# Tuning an antibody against a helix-turn-helix protein

The surface this antibody covers is a patch of helices and connecting loops. A valine, a threonine and a methionine offer places to pack, lysines and an arginine supply positive charge, and one helix presents a glutamate and a glutamine. It belongs to an HTH cro/C1-type domain-containing protein from Clostridia.

Target: MVDFGEKLKLLRKRSGLSQEQLAQRLGVTKGMVSSYETSMRMPSYPVLLKIAQLFHVSTDVLLGMESDERIDISGLTEKQKALVCDIITQFRESNG

Starting antibody Fv: VH: EVKLQESGGGLVQPGGSLKLSCATSGFTFSSYVMYWVRQTPEKRLEWVAYIDRDGDEIYYPDTVKGRFTISRDNAKNTLYLQMSRLKSEDTAMYYCARYDDDLGLAYWGQGTTVTVSS VL: DIVLTQSPSSLSASLGDTITITCHASQNIDDDLSWYQQKPGNIPKLLIYKASNLQTGVPSRFSGSGSGTGFTLTISSLQPEDIATYYCQQDDDPDVTFGGGTKLEIK

Heavy and light chain residues carry the prefixes H: and L:, target residues have no prefix, and numbering is sequential along each chain. Every structure and outcome here is a computed prediction, with no affinity measurement behind it. Each mutant is built on the best design so far and compared with it.

## H:D52F + L:D93E

H:D52, in CDR-H2, rests against V28, while L:D93, in CDR-L3, forms a salt bridge with R41. With phenylalanine and glutamate in their places, predicted affinity is far lower. No reliable pose emerges. The ring may crowd the V28 loop, but either change could be responsible.

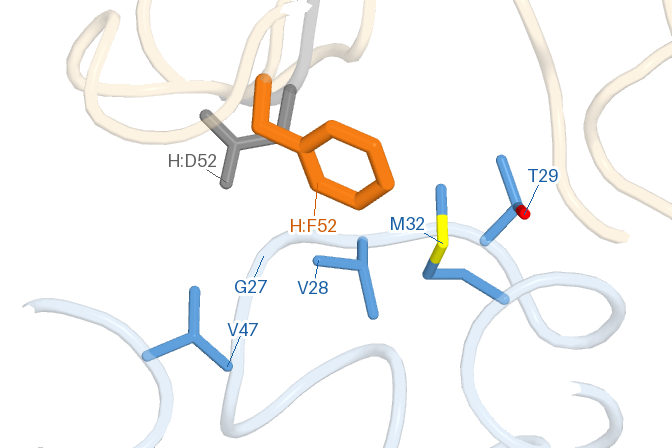
H:D52F overlaid on the earlier pose near G27, V28 and T29, with the old side chain gray, the new one orange and target residues blue. Throughout, dashed lines are the polar contacts of just the one model drawn; a bond that most other predictions lack is treated as absent in the text.

## L:D30E

This change lengthens a CDR-L1 aspartate that has no lasting contact with the target. The mutant ranks about the same and is not kept. Glutamate reaches K30 to form a salt bridge, which perhaps gains little over contact with water.

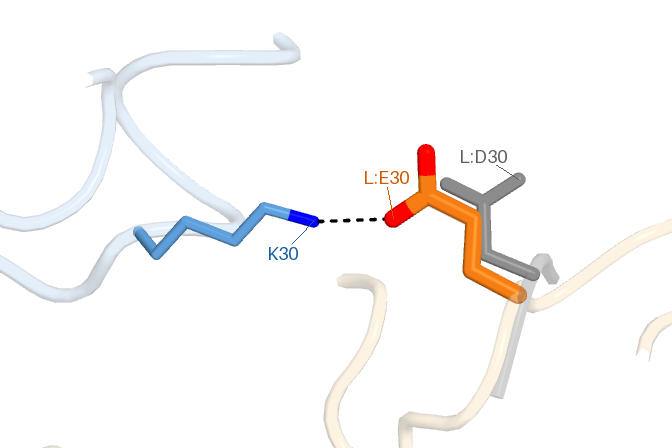
L:D30E beside target residue K30.

## H:Y99M + L:D95W

Methionine replaces the CDR-H3 tyrosine lying against T29, and tryptophan replaces a CDR-L3 aspartate paired with R41. The pair scores far below the starting design, and its placement is uncertain. Losing either the ring's packing or the salt bridge could account for that.

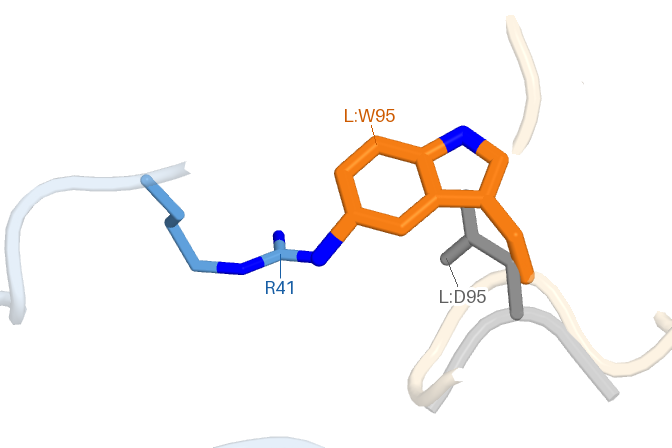
L:D95W beside target residue R41.

## H:E57L

In CDR-H2, H:E57 hydrogen bonds to Y36 and the S44 backbone and touches P43, S44 and V47. Leucine here ranks far worse, with no dependable pose. It can pack, but its side chain cannot accept hydrogen bonds, which is the likely problem.

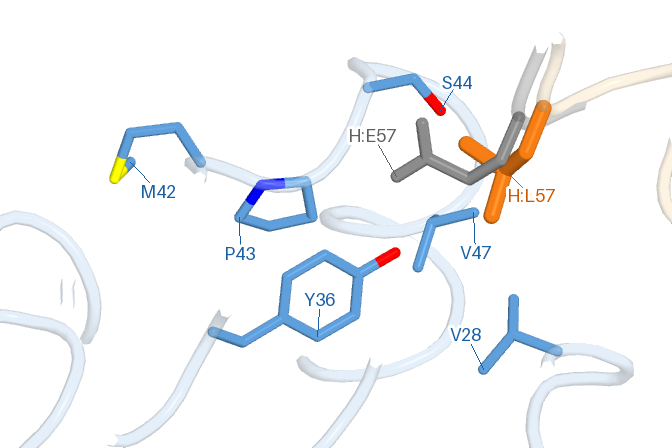
H:E57L overlaid on the earlier pose near Y36, P43, S44 and V47.

## H:V33W + L:P94W

Tryptophans replace H:V33 of CDR-H1, which meets V28 and T29, and L:P94 of CDR-L3, which meets G31, M32 and R41. The mutant comes out far behind in the prediction and finds no clear binding position. One or both sites probably lack room for so large a ring.

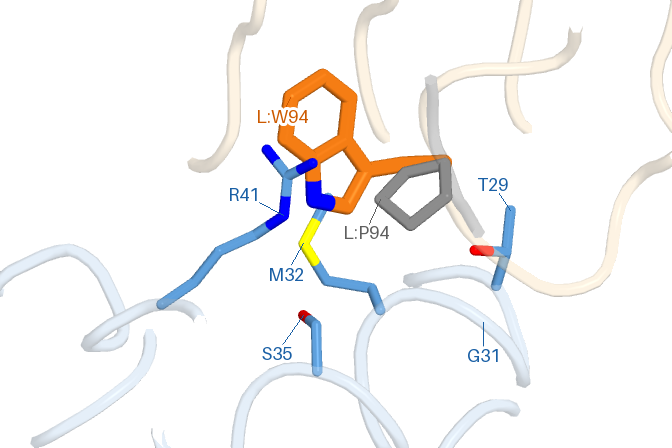
L:P94W overlaid on the earlier pose near G31, M32 and R41.

## H:D56L

H:D56 in CDR-H2 touches P46, pairs with K50 and hydrogen bonds to S44 through its own backbone. With leucine, predicted affinity is essentially unchanged, so the starting design stays. The backbone bond and P46 contact survive, and H:E57 gains a hydrogen bond to S44, which may offset the lost salt bridge.

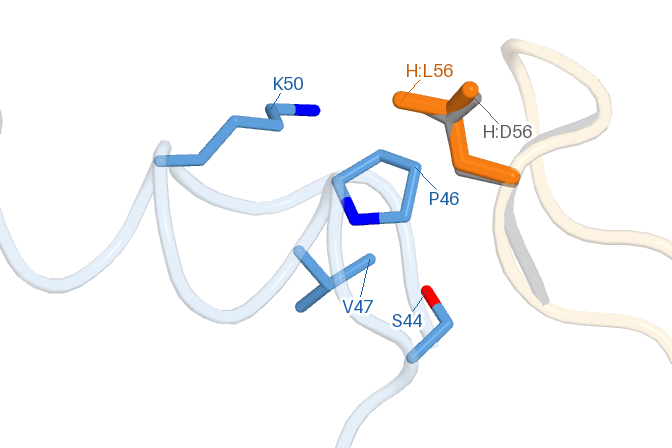
H:D56L with S44, P46, V47 and K50.

## H:Y59P

Proline replaces the CDR-H2 tyrosine that lies against M32 and R41. This mutant scores far below the start and cannot be placed with confidence. Proline likely gives up the long side chain's packing, and it may also distort the backbone.

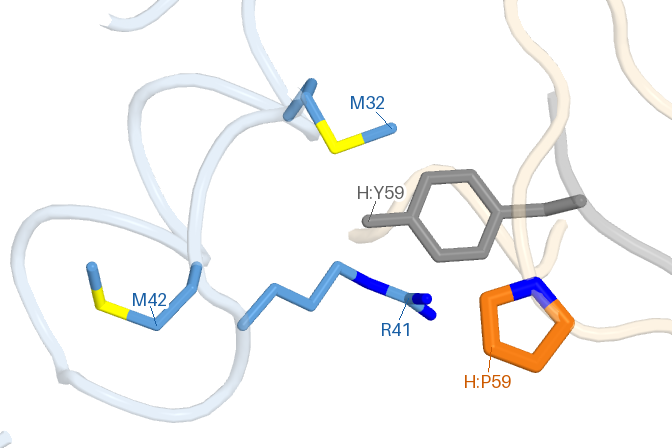
H:Y59P with M32, R41 and M42.

## H:D52E

The aspartate against V28 grows by one carbon and keeps its charge. Predicted affinity is far lower, and the pose is unresolved. Since only length changes, space at this position appears tight.

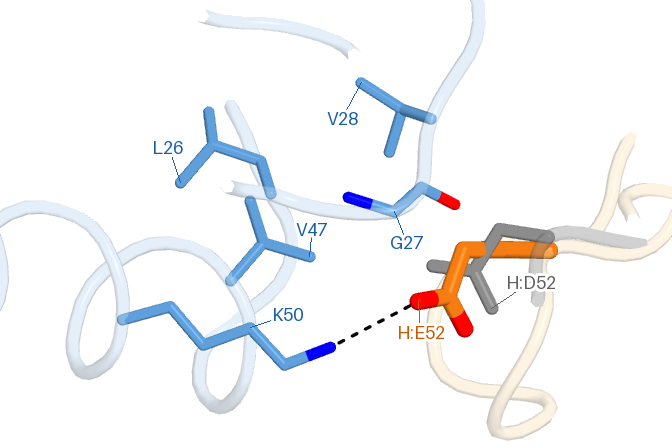
H:D52E with L26, G27, V28, V47 and K50.

## H:Y59R + H:D102E

Arginine replaces the tyrosine against M32 and R41, and glutamate replaces a CDR-H3 aspartate with no stable target contact. Together they rank far better, making this the best design so far.

H:R59 keeps both packing partners, though it puts positive charge near R41, and H:E102 still has no regular partner on the target. Nearby, H:E57 gains contact with M32 and a hydrogen bond to S44 while leaving V47. Arginine might help position that glutamate, but the contacts do not clearly explain so large a gain, and neither change can take the credit alone.

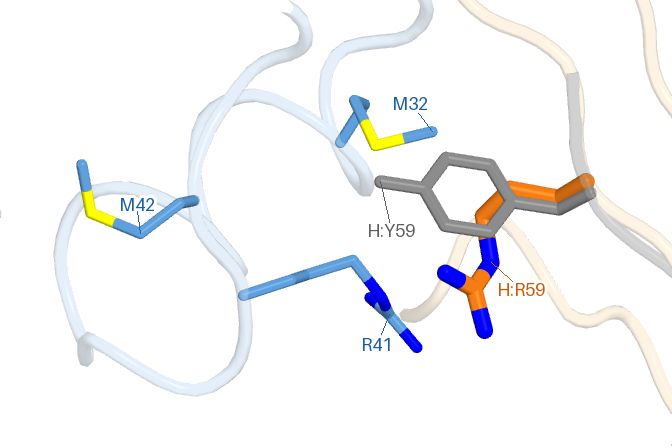
H:Y59R with M32, R41 and M42.

## H:R59Y + L:D95W

H:R59, against M32 and R41, returns to tyrosine, while L:D95, paired with R41, becomes tryptophan. The result falls far behind in the prediction, without a trustworthy pose. Both mutants containing L:D95W fare badly, which suggests the aspartate matters, although each carries a second change.

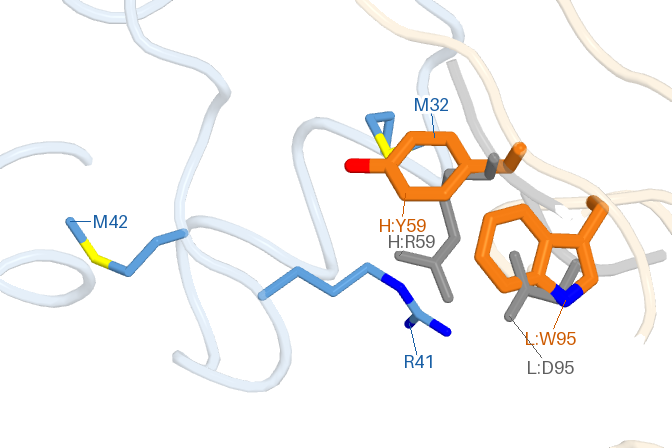
H:R59Y + L:D95W with M32, R41 and M42.

## H:E57P

H:E57 now touches M32 and S44 and hydrogen bonds to Y36 and S44. Proline in its place scores far below the best design so far, and no convincing complex forms. Like leucine, it removes the carboxylate, again pointing to those hydrogen bonds.

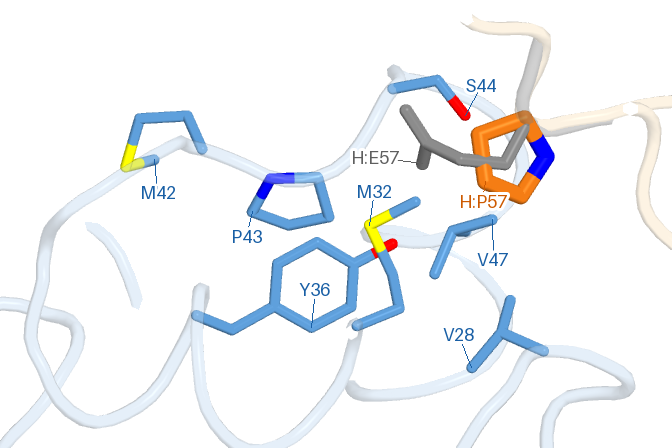
H:E57P overlaid on the earlier pose near M32, Y36 and S44.

## H:Y35V

Valine replaces a CDR-H1 tyrosine that only grazes T29. The mutant ranks far worse. Valine makes no persistent target contact, but so small a loss hardly explains the drop. The tyrosine may instead support neighboring antibody loops.

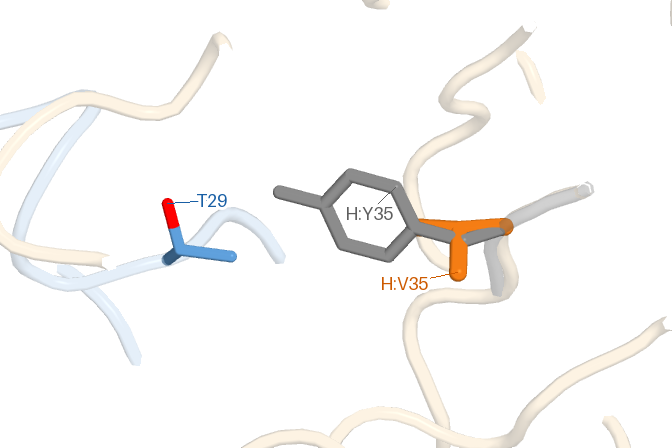
H:Y35V beside target residue T29.

## H:D52V + H:Y99I

Branched hydrophobic side chains replace the aspartate against V28 and the tyrosine against T29. Predicted affinity is far lower, with no settled pose. Valine may fit poorly at a tight polar site, or isoleucine may be a poor substitute for the ring; the effects cannot be separated.

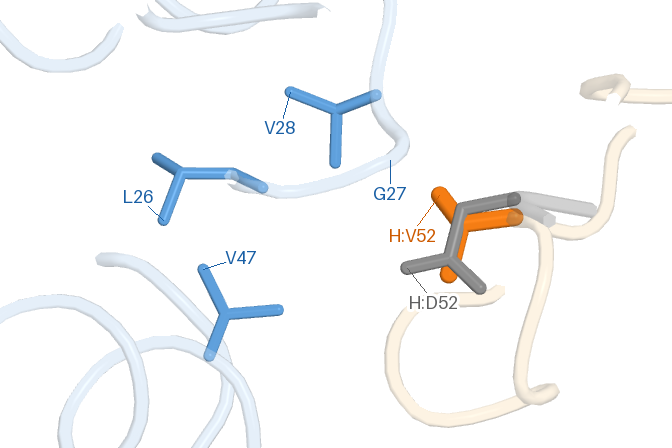
H:D52V overlaid on the earlier pose near L26, G27, V28 and V47.

## H:D52S

The same aspartate against V28 becomes serine. This mutant scores above the best design so far and takes its place. Serine only brushes G27 and V28, while H:E57 now packs against V28. A smaller polar residue plausibly makes room for its neighbor, consistent with the poor showing of the mutants carrying glutamate, phenylalanine or valine here.

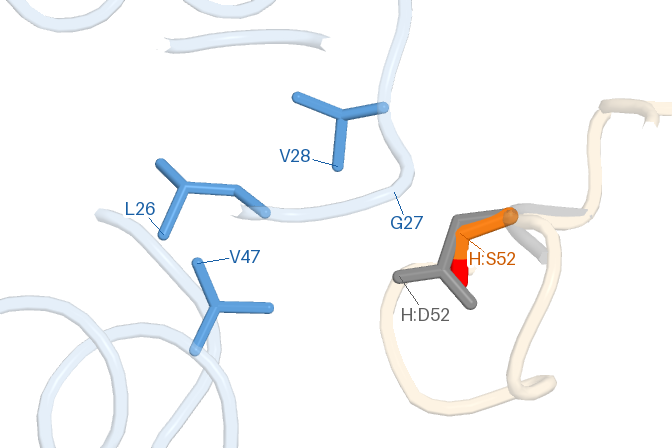
H:D52S with L26, G27, V28 and V47.

## H:Y50R

H:Y50 of CDR-H2 lies against T29 and M32 and hydrogen bonds to the T29 backbone. Arginine here ranks far worse and leaves the binding position in doubt. A flexible, charged chain probably cannot reproduce the ring's fit on this uncharged spot.

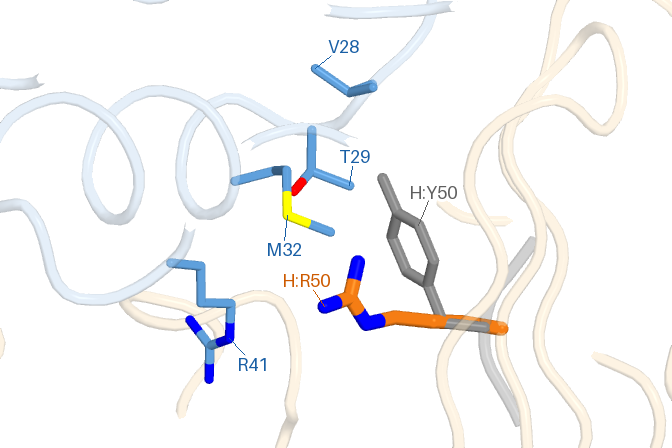
H:Y50R overlaid on the earlier pose near V28, T29, M32 and R41.

## H:D54K

This change reverses the charge of a CDR-H2 aspartate that forms a salt bridge with K50. The mutant comes out behind in the prediction. The new lysine makes only glancing contact with K50, and trading attraction for repulsion is the likely cost.

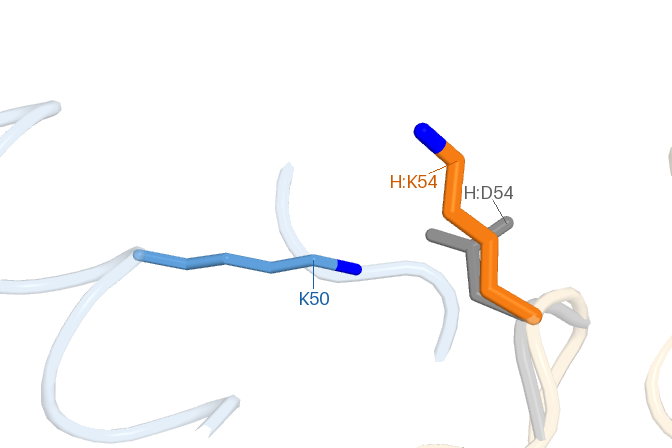
H:D54K beside target residue K50.

## H:D101H

Histidine replaces a CDR-H3 aspartate that by now scarcely reaches Q24. Predicted affinity is higher, and the change is kept.

The histidine hydrogen bonds to E20 and packs against E20, A23 and Q24. Its ring probably suits this helix better than a short acid that E20 would repel. Elsewhere, H:Y99 gains a hydrogen bond to the K30 backbone and H:D56 meets V47, while H:E57 loses one bond to S44 and H:R53 comes near the like charge of K50.

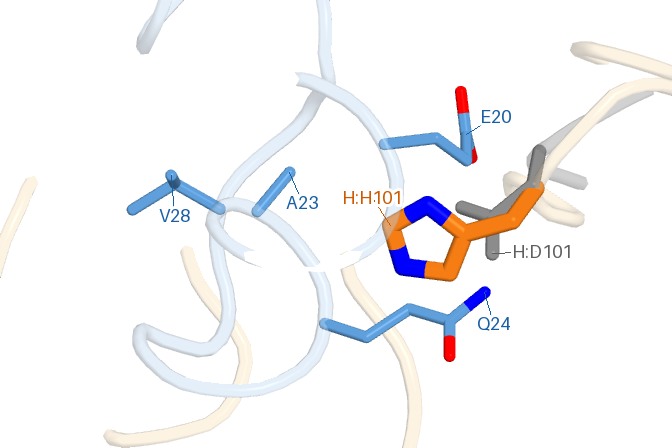
H:D101H with E20, A23, Q24 and V28.

## The final design

The best design overall carries H:D52S + H:Y59R + H:D101H + H:D102E, with the light chain unchanged. It ranks far better than the start, and its interface is predicted with confidence.

Final sequence: VH: EVKLQESGGGLVQPGGSLKLSCATSGFTFSSYVMYWVRQTPEKRLEWVAYISRDGDEIRYPDTVKGRFTISRDNAKNTLYLQMSRLKSEDTAMYYCARYDHELGLAYWGQGTTVTVSS VL: DIVLTQSPSSLSASLGDTITITCHASQNIDDDLSWYQQKPGNIPKLLIYKASNLQTGVPSRFSGSGSGTGFTLTISSLQPEDIATYYCQQDDDPDVTFGGGTKLEIK

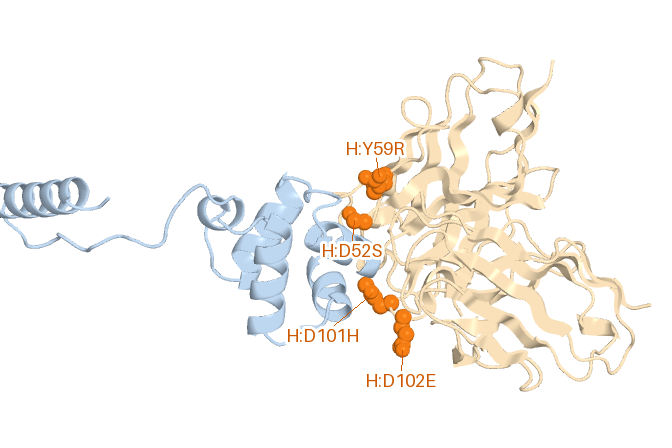
The final complex, with the target pale blue, the antibody pale orange and the side chains that differ from the start as orange spheres.

## What this target wants from a binder

The predictions favor a close fit around V28, T29 and M32, with tyrosine at H:50 and a small serine at H:52. They also favor glutamate at H:57 to bond with Y36 and S44, histidine at H:101 against the E20 helix, and arginine at H:59 together with glutamate at H:102. Tyrosine at H:35 is worth keeping despite its slight contact.

Acids face the target's positive charges in the modelled complex: H:D54 and H:D56 at K50, L:D93 and L:D95 at R41, and L:D32 and L:D92 at K30. Not every salt bridge counts equally, since H:56 tolerates leucine and an added bridge from L:30 brings no predicted gain.

The predictions argue against proline at H:57 or H:59, leucine at H:57, extra length at H:52 and positive charge at H:50 or H:54. More tentatively, because the evidence comes from paired changes, they favor keeping H:V33 and L:P94 compact, H:Y99 aromatic and L:D95 acidic.